# Fitting a nanobody to an acyl carrier protein

The surface this nanobody covers is mostly helical: a leucine-rich stretch bordered by aromatic and acidic side chains, beside a loop with exposed backbone. It belongs to the target, an acyl carrier protein from Actinomycetes.

Target sequence: MARTDDIKKYLIEQFLLETTVEDLADDYDLLANGVVDSLGLLTLVSWLETEYRLDIDALDIAPENFRTVAAIDAFLKQADAVADGTR

Starting nanobody: QWQLVESGGGLVQAGGSLRLSCTASGRSFSRSYMGWYRQTAGNEREWVAFILSNGSAFYADSVKGRFTISRDNAKNTVYLQMNSLKPEDTAVYYCARAVYDPGTRGLHLYWGQGTPVTVSS

Modelled complex:
Amino acid sequence: MARTDDIKKYLIEQFLLETTVEDLADDYDLLANGVVDSLGLLTLVSWLETEYRLDIDALDIAPENFRTVAAIDAFLKQADAVADGTR
Amino acid sequence: QWQLVESGGGLVQAGGSLRLSCTASGRSFSRSYMGWYRQTAGNEREWVAFILSNGSAFYADSVKGRFTISRDNAKNTVYLQMNSLKPEDTAVYYCARAVYDPGTRGLHLYWGQGTPVTVSS
């Protein structure tokens, strides 16, 4: 859960949300509720790539990967598995 | 500095198709995130599509199913295939390159000059 807390902190700070890490639900729809718009999505992906040193070329990426904090966490777990060669 | 050169705009009848191209200079094109925006007079630029370095693509709802963004890394070029064009697609279309700033943890967009598209009814 520590990684999801870091993701929530980033979202709150970068998108100026009026909430807390504790109150932002893992299943809150960031896309449908307009928290992450088009530029925001690209910003988020760029941050994740840099922060977690992702190899974007090796990953399958779709908008659904970024719909919720839970989806982002699952996407990062997928990236971890690819990096470990367990695919 | 990065240069972005758009081409392919013009006049087309409703229901028609156009393909826009954007050629970028610079060594890191294959690792760049690229996009298309469009703008009508008196309005803010509207996002159309983004494409990630690995070819993953995202679209605005207003163009899903009609527009396709793609890239050719060997030619440093991003494309926007526009099908089933409507008069409301009339705009100046801008190519954009996204650059991530680790200091602010945010993005900056660099723009081309724009290519005008007119869809007549």
């Amino acid at each position: 859960m520590a990684r999801t807390d870091d993701i929530k902190k980033y979202l709150i700070e970068q998108f100026l949300l009026e909430t807390t890490v504790e109150d932002l639900a893992d299943d809150y729809d960031l896309l449908a509720n307009g928290v992450v718009d088009s530029l925001g999505l690209l910003t988020l992906v760029s941050w994740l790539e840099t922060e977690y040193r992702l190899d974007i070329d090796a990953l399958d990426i779709a908008p659904e990967n970024f719909r919720t904090v839970a989806a982002i966490d699952a996407f990062l777990k997928q990236a971890d598995a690819v990096a470990d060669g367990t695919r | 500095q990065w240069q972005l050169v758009e081409s392919g705009g013009g006049l087309v009848q409703a229901g028609g198709s156009l393909r826009l191209s954007c050629t970028a200079s610079g060594r890191s094109f294959s690792r760049s995130y690229m996009g298309w925006y469009r703008q009508t007079a008196g309005n803010e630029r509207e996002w159309v599509a983004f494409i990630l370095s690995n070819g993953s693509a995202f679209y605005a709802d207003s163009v899903k199913g009609r527009f396709t963004i793609s890239r050719d890394n060997a030619k440093n070029t991003v494309y926007l295939q526009m099908n089933s064009l409507k008069p409301e697609d009339t705009a100046v279309y801008y190519c954009a390159r996204a650059v991530y700033d680790p200091g602010t943890r945010g993005l900056h967009l660099y723009w081309g000059q724009g290519t005008p598209v007119t869809v007549s009814s």

All structures and binding changes here come from computation, not measurement. Numbering is sequential along each chain and follows no antibody scheme. Each variant carries one substitution in the binder and is compared with the parent, the best design so far.

## 1. Position 56

Problem: S to D at position 56 would impair predicted recognition of the target. True?

Solution: Not true; predicted recognition stays about steady, and the parent is kept. In the binder's CDR2 loop, aspartate preserves serine's contact with target I61 and the hydrogen bond to its backbone. The like charge of nearby target D60 apparently costs little.

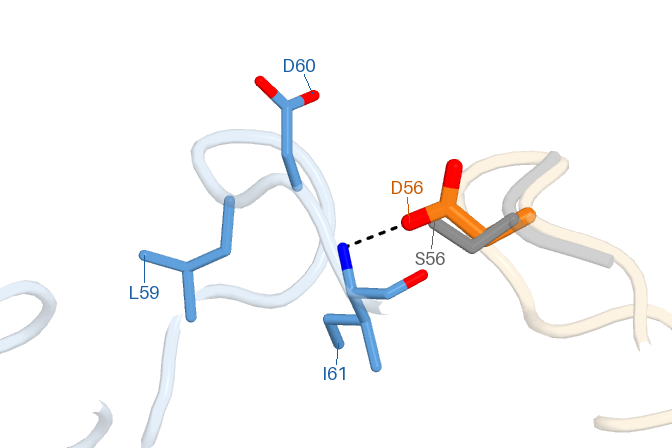
S to D at position 56 near target L59, D60 and I61, with the old side chain gray, the new orange and target residues blue. Here and below, any dashes link polar atoms that lie close in one sampled model; the text counts only contacts that most of the models share.

## 2. Position 106

Problem: Explain whether G to S at position 106 gains or loses predicted affinity.

Solution: Neither; predicted affinity is essentially conserved, so glycine stays. This CDR3 residue only grazes target T43, and serine adds an equally faint touch on Q14, probably too little to matter.

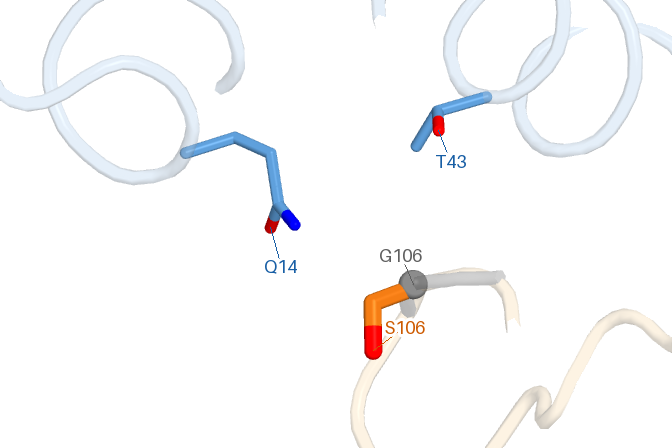
G to S at position 106, with target Q14 and T43.

## 3. Position 33

Problem: With Y to K at position 33, is the variant expected to bind less or more avidly?

Solution: About equally avidly in the model, so the parent stands. In CDR1, tyrosine lies against target L42, V45 and S46 and hydrogen-bonds to E49. Lysine forms a salt bridge with E49 and gives up V45, which binder L52 picks up. These changes may cancel.

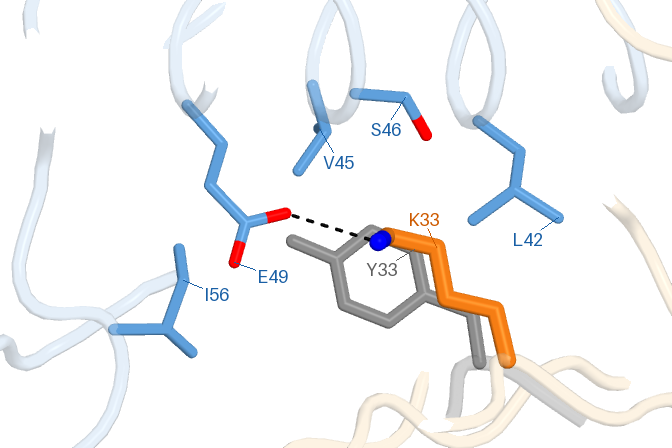
Y to K at position 33, with target L42, V45, S46 and E49.

## 4. Position 105

Problem: Say whether R to T at position 105 raises predicted binding.

Solution: It doesn't; predicted binding falls, and arginine stays. This CDR3 arginine rests against target Y10 and W47 and forms a salt bridge with E13. Threonine keeps the backbone hydrogen bond to Y10 and the W47 contact, but loses the Y10 packing and the charge pair, which likely explains the drop.

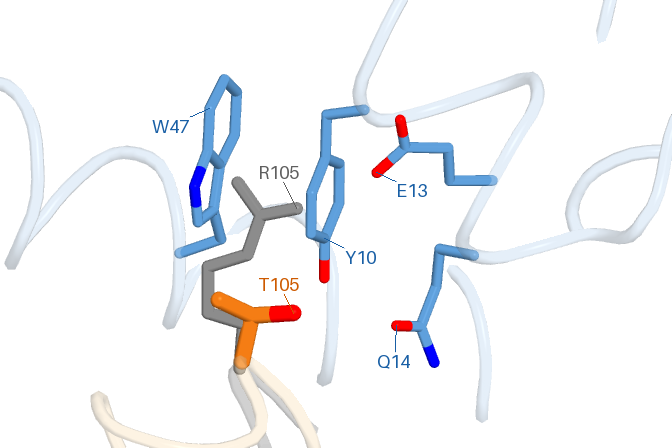
R to T at position 105, with target Y10, E13 and W47.

## 5. Position 56

Problem: Does predicted binding survive S to I at position 56 intact?

Solution: Yes, it is predicted to be about intact, and the parent is unchanged. Isoleucine gives up the hydrogen bond to the target I61 backbone but touches both D60 and I61, perhaps an even trade.

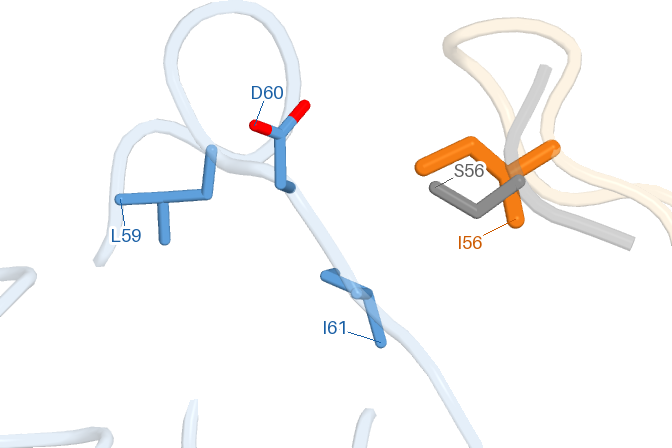
S to I at position 56, with target L59, D60 and I61.

## 6. Position 105

Problem: Predict the consequence of R to N at position 105 for target engagement.

Solution: Weaker engagement is predicted, so arginine remains. Asparagine holds both contacts with target Y10 but loses those with W47 and E13. Like threonine, it seems to lack the reach and charge to serve all three.

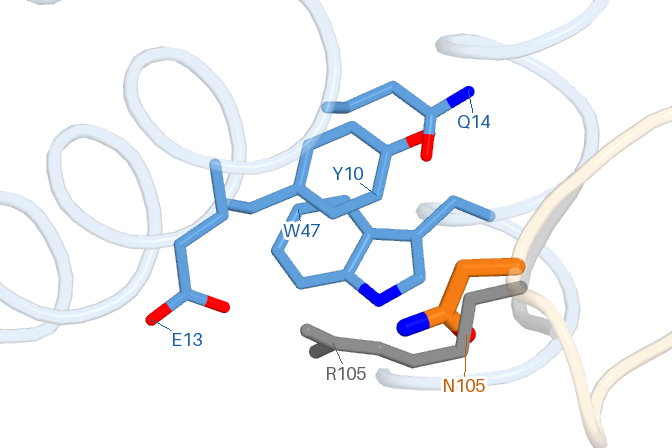
R to N at position 105, with target Y10, E13 and W47.

## 7. Position 33

Problem: Y to H at position 33 would impair predicted recognition. True?

Solution: Not true; recognition is predicted to improve, and this variant becomes the parent. Histidine keeps the target L42 contact and E49 hydrogen bond while releasing V45 and S46, and binder L52 now meets V45. The smaller ring may fit more comfortably, though the contacts alone do not explain the gain.

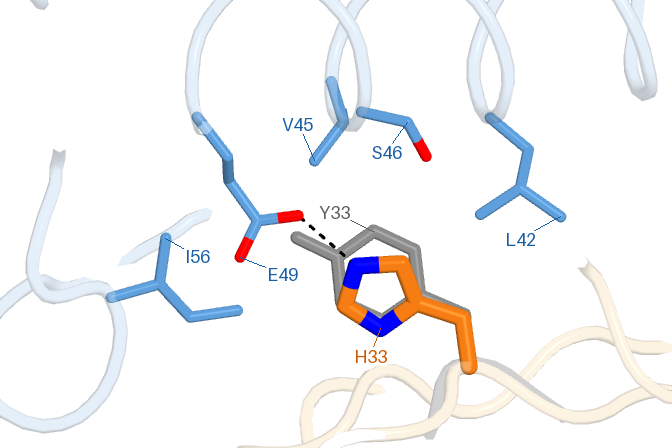
Y to H at position 33, with target L42, V45, S46 and E49.

## 8. Position 58

Problem: Explain whether F to W at position 58 gains or loses predicted affinity.

Solution: It gains predicted affinity, and W58 joins H33 in the parent. In CDR2, phenylalanine touches target L41, I61, A62 and P63. Tryptophan adds L42, V45 and a hydrogen bond to the I61 backbone, so its broader ring and NH donor probably both help. Nearby, binder L52 shifts from target V45 to L42, binder A98 leaves L42, and binder S56 regains its bond to the I61 backbone.

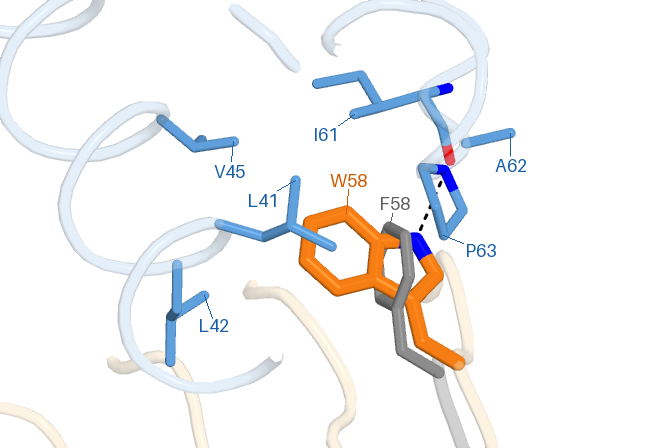
F to W at position 58, with target L41, L42, V45, I61, A62 and P63.

## 9. Position 54

Problem: Would you expect N to V at position 54 to make the nanobody bind less or more avidly?

Solution: Far less avidly, by prediction, so valine is dropped. This CDR2 asparagine hydrogen-bonds to the backbone of target I56 and L59. Valine touches target I56 and D57, but its side chain cannot form such bonds, the likely problem. Binder H33 also loses its bond to target E49.

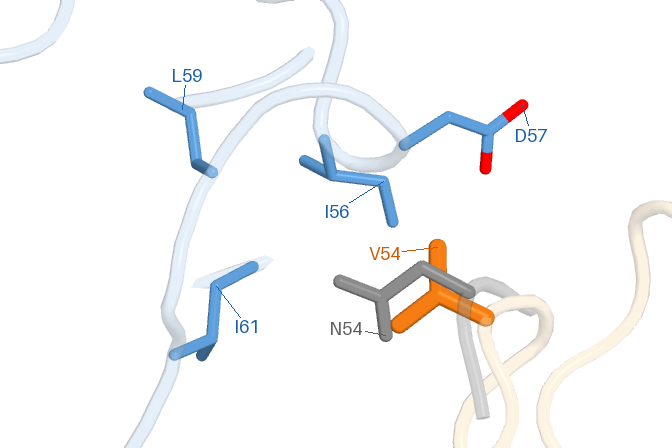
N to V at position 54, with target I56, D57 and L59.

## 10. Position 54

Problem: Say whether N to Q at position 54 raises predicted binding.

Solution: It does raise predicted binding, and Q54 is carried forward. Glutamine loses the hydrogen bond to target I56, keeps the one to L59, and lies against I56 and D57. Valine touches those two as well, so the advantage may lie in combining that packing with a backbone bond.

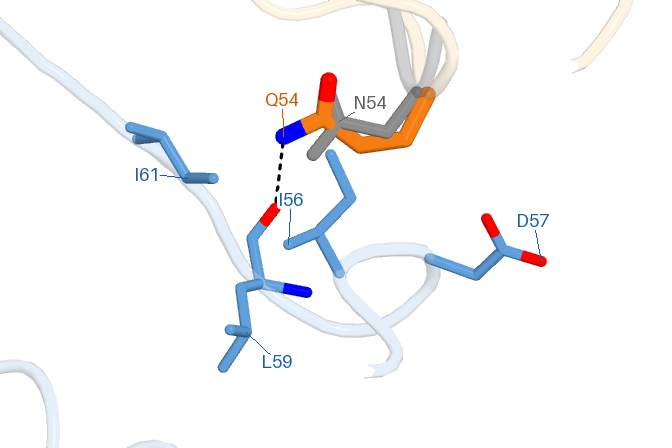
N to Q at position 54, with target I56, D57 and L59.

## 11. Position 100

Problem: Does predicted binding survive Y to R at position 100 intact?

Solution: No, predicted binding weakens sharply, and tyrosine stays. Its ring, in CDR3, rests on target S46, W47 and T50. Arginine offers hydrogen bonds to S46 and T50 instead, apparently a poor replacement for aromatic packing. Binder H33 also loses its bond to target E49, and binder S56 its packing against I61.

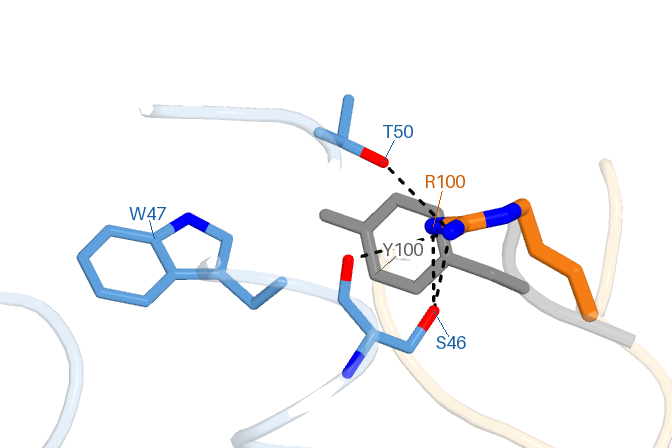
Y to R at position 100, with target S46, W47 and T50.

## 12. Position 33

Problem: Predict the consequence of H to W at position 33 for target engagement.

Solution: Much weaker engagement is expected, so histidine remains. Tryptophan adds contacts with target V45 and S46 but forfeits the E49 hydrogen bond. Its bulk seems to disturb CDR2: binder F50 leaves target S38, L52 leaves target I61, and Q54 loses its bond to target L59. A new salt bridge from binder R31 to target D57 does not compensate.

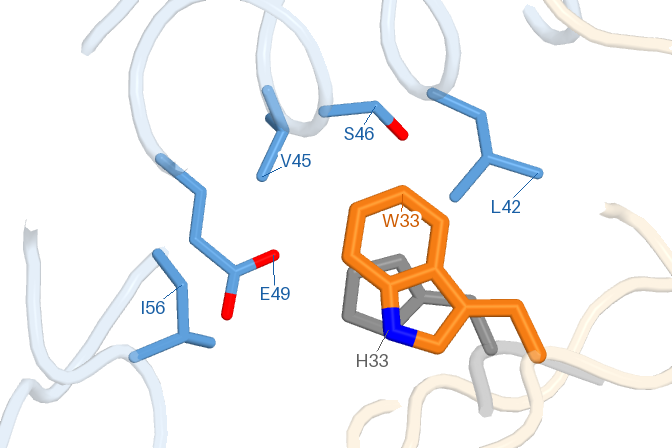
H to W at position 33, with target L42, V45, S46 and E49.

## 13. Position 107

Problem: L to T at position 107 would impair predicted recognition. True?

Solution: True, predicted recognition is greatly impaired, and leucine is kept. This CDR3 leucine covers target L42 and T43. Shorter, more polar threonine may cover them poorly, but the variant cannot be placed reliably on the target, so its contacts are unknown.

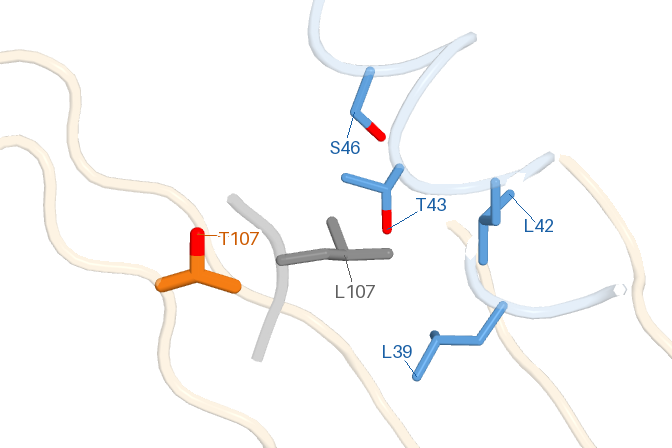
L to T at position 107, overlaid on the parent's pose, with target L39, L42, T43 and S46.

## 14. Position 105

Problem: Explain whether R to V at position 105 gains or loses predicted affinity.

Solution: It loses a great deal of predicted affinity, and the parent stands. Valine still touches target Y10 but loses the backbone hydrogen bond to it, along with the W47 contact and E13 salt bridge. Binder F50, L52 and W58 also shed interactions, suggesting that the disturbance spreads across the interface.

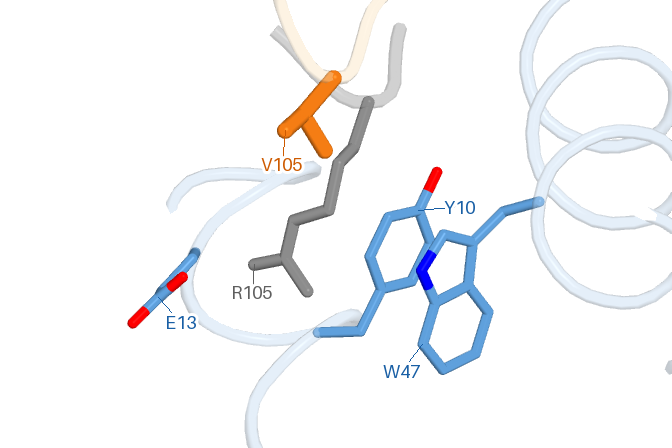
R to V at position 105, with target Y10, E13 and W47.

## 15. Position 105

Problem: Can you tell whether R to G at position 105 should make the variant bind less or more avidly?

Solution: Less avidly in the model, so arginine stays. Glycine retains only the backbone hydrogen bond to target Y10. Binder L52 also leaves target L42, and binder W58 loses its bond to I61. Keeping the Y10 bond may be why glycine, threonine and asparagine cost less than valine.

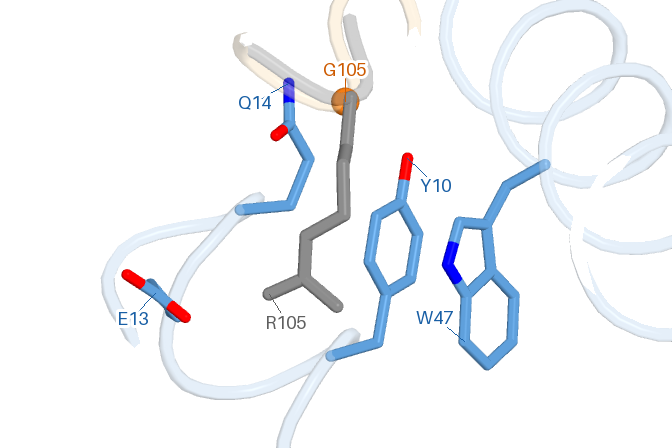
R to G at position 105, with target Y10, E13 and W47.

## 16. Position 56

Problem: Say whether S to R at position 56 raises predicted binding.

Solution: It doesn't; predicted binding drops steeply, and serine remains. Arginine loses the hydrogen bond to target I61 and hardly reaches that residue. Binder L52 and W58 both leave target L42, and W58 loses its own I61 bond. Aspartate and isoleucine are tolerated, albeit in an earlier parent, so arginine's length or positive charge may be responsible.

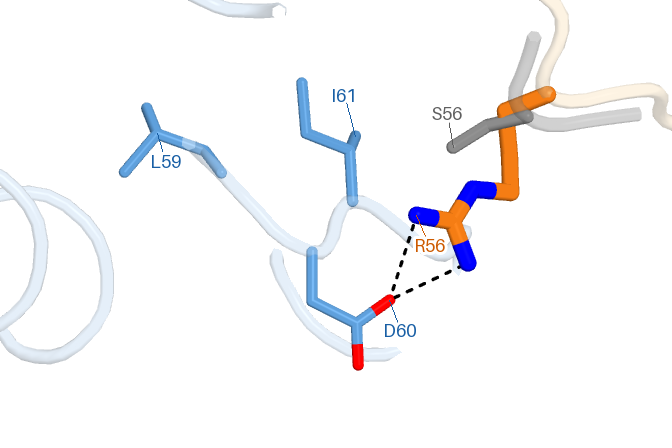
S to R at position 56, with target L59, D60 and I61.

## 17. Position 33

Problem: Does predicted binding survive H to Y at position 33 intact?

Solution: No, restoring the starting residue greatly weakens predicted binding, so histidine stays. Tyrosine keeps the target L42 contact and E49 bond and regains V45 and S46. However, binder L52 loses target L42, while binder W58 loses target A62 and its bond to I61. The larger ring may crowd the arrangement around W58, outweighing its own added contacts.

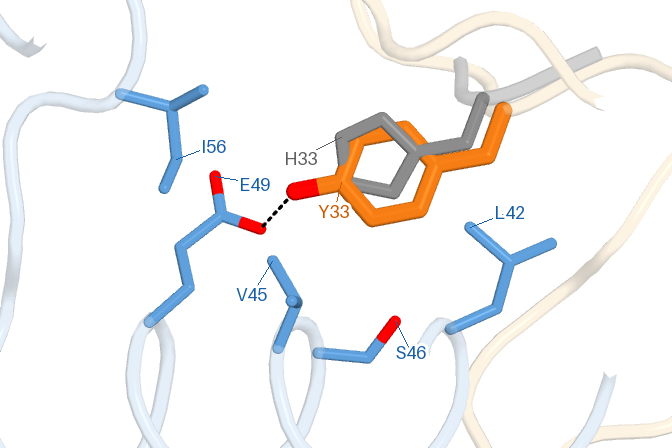
H to Y at position 33, with target L42, V45, S46 and E49.

## 18. Position 58

Problem: Predict the consequence of W to I at position 58 for target engagement.

Solution: Far weaker engagement is predicted, and tryptophan is kept. Of the broad patch under its ring, isoleucine reaches only target P63, and the I61 hydrogen bond disappears. Binder L52 also leaves target L42. Isoleucine appears too small to span helix and loop.

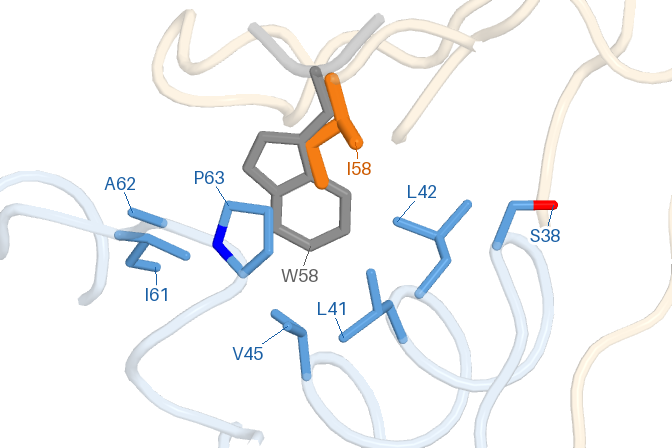
W to I at position 58, with target L41, L42, V45, I61, A62 and P63.

## What this target wants

The best design is variant 10, which combines Y to H at position 33, F to W at position 58 and N to Q at position 54. It is predicted to bind far better than the starting nanobody, with a confidently modelled interface.

Final sequence: QWQLVESGGGLVQAGGSLRLSCTASGRSFSRSHMGWYRQTAGNEREWVAFILSQGSAWYADSVKGRFTISRDNAKNTVYLQMNSLKPEDTAVYYCARAVYDPGTRGLHLYWGQGTPVTVSS

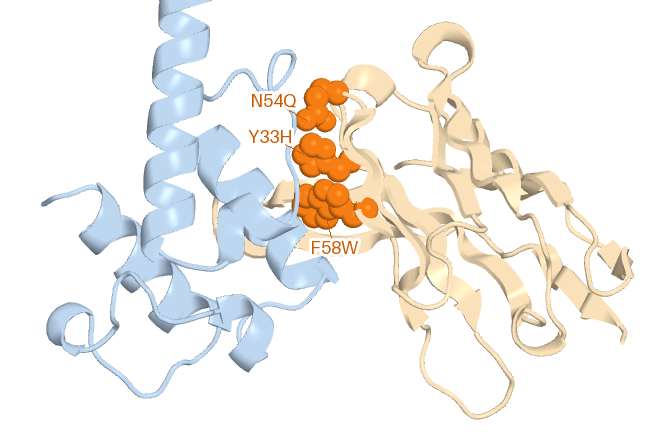
The final complex, with the target pale blue, the binder pale orange and side chains that differ from the start as orange spheres.

The predictions favor hydrophobic cover for the target helix around L42. Binder F50, L52, W58 and L107 supply it, flanked by binder W47 and L109. Of these, only positions 58 and 107 are tested: tryptophan does best at 58, and leucine far outperforms threonine at 107.

Along the target loop, they favor hydrogen bonds to the backbone, from binder Q54 to target L59 and from binder W58 to target I61. The bond from binder S56 appears more dispensable. Elsewhere they favor a compact histidine at 33 facing target E49, an aromatic ring at 100 against target W47, and arginine at 105, pairing with target E13 while its backbone bonds to Y10.

The substitutions to avoid, by prediction, are larger rings at 33, valine at 54, arginine at 56 or 100, isoleucine at 58, short neutral residues at 105 and threonine at 107. An added contact seems worthwhile only when the neighboring side chains can keep their important ones.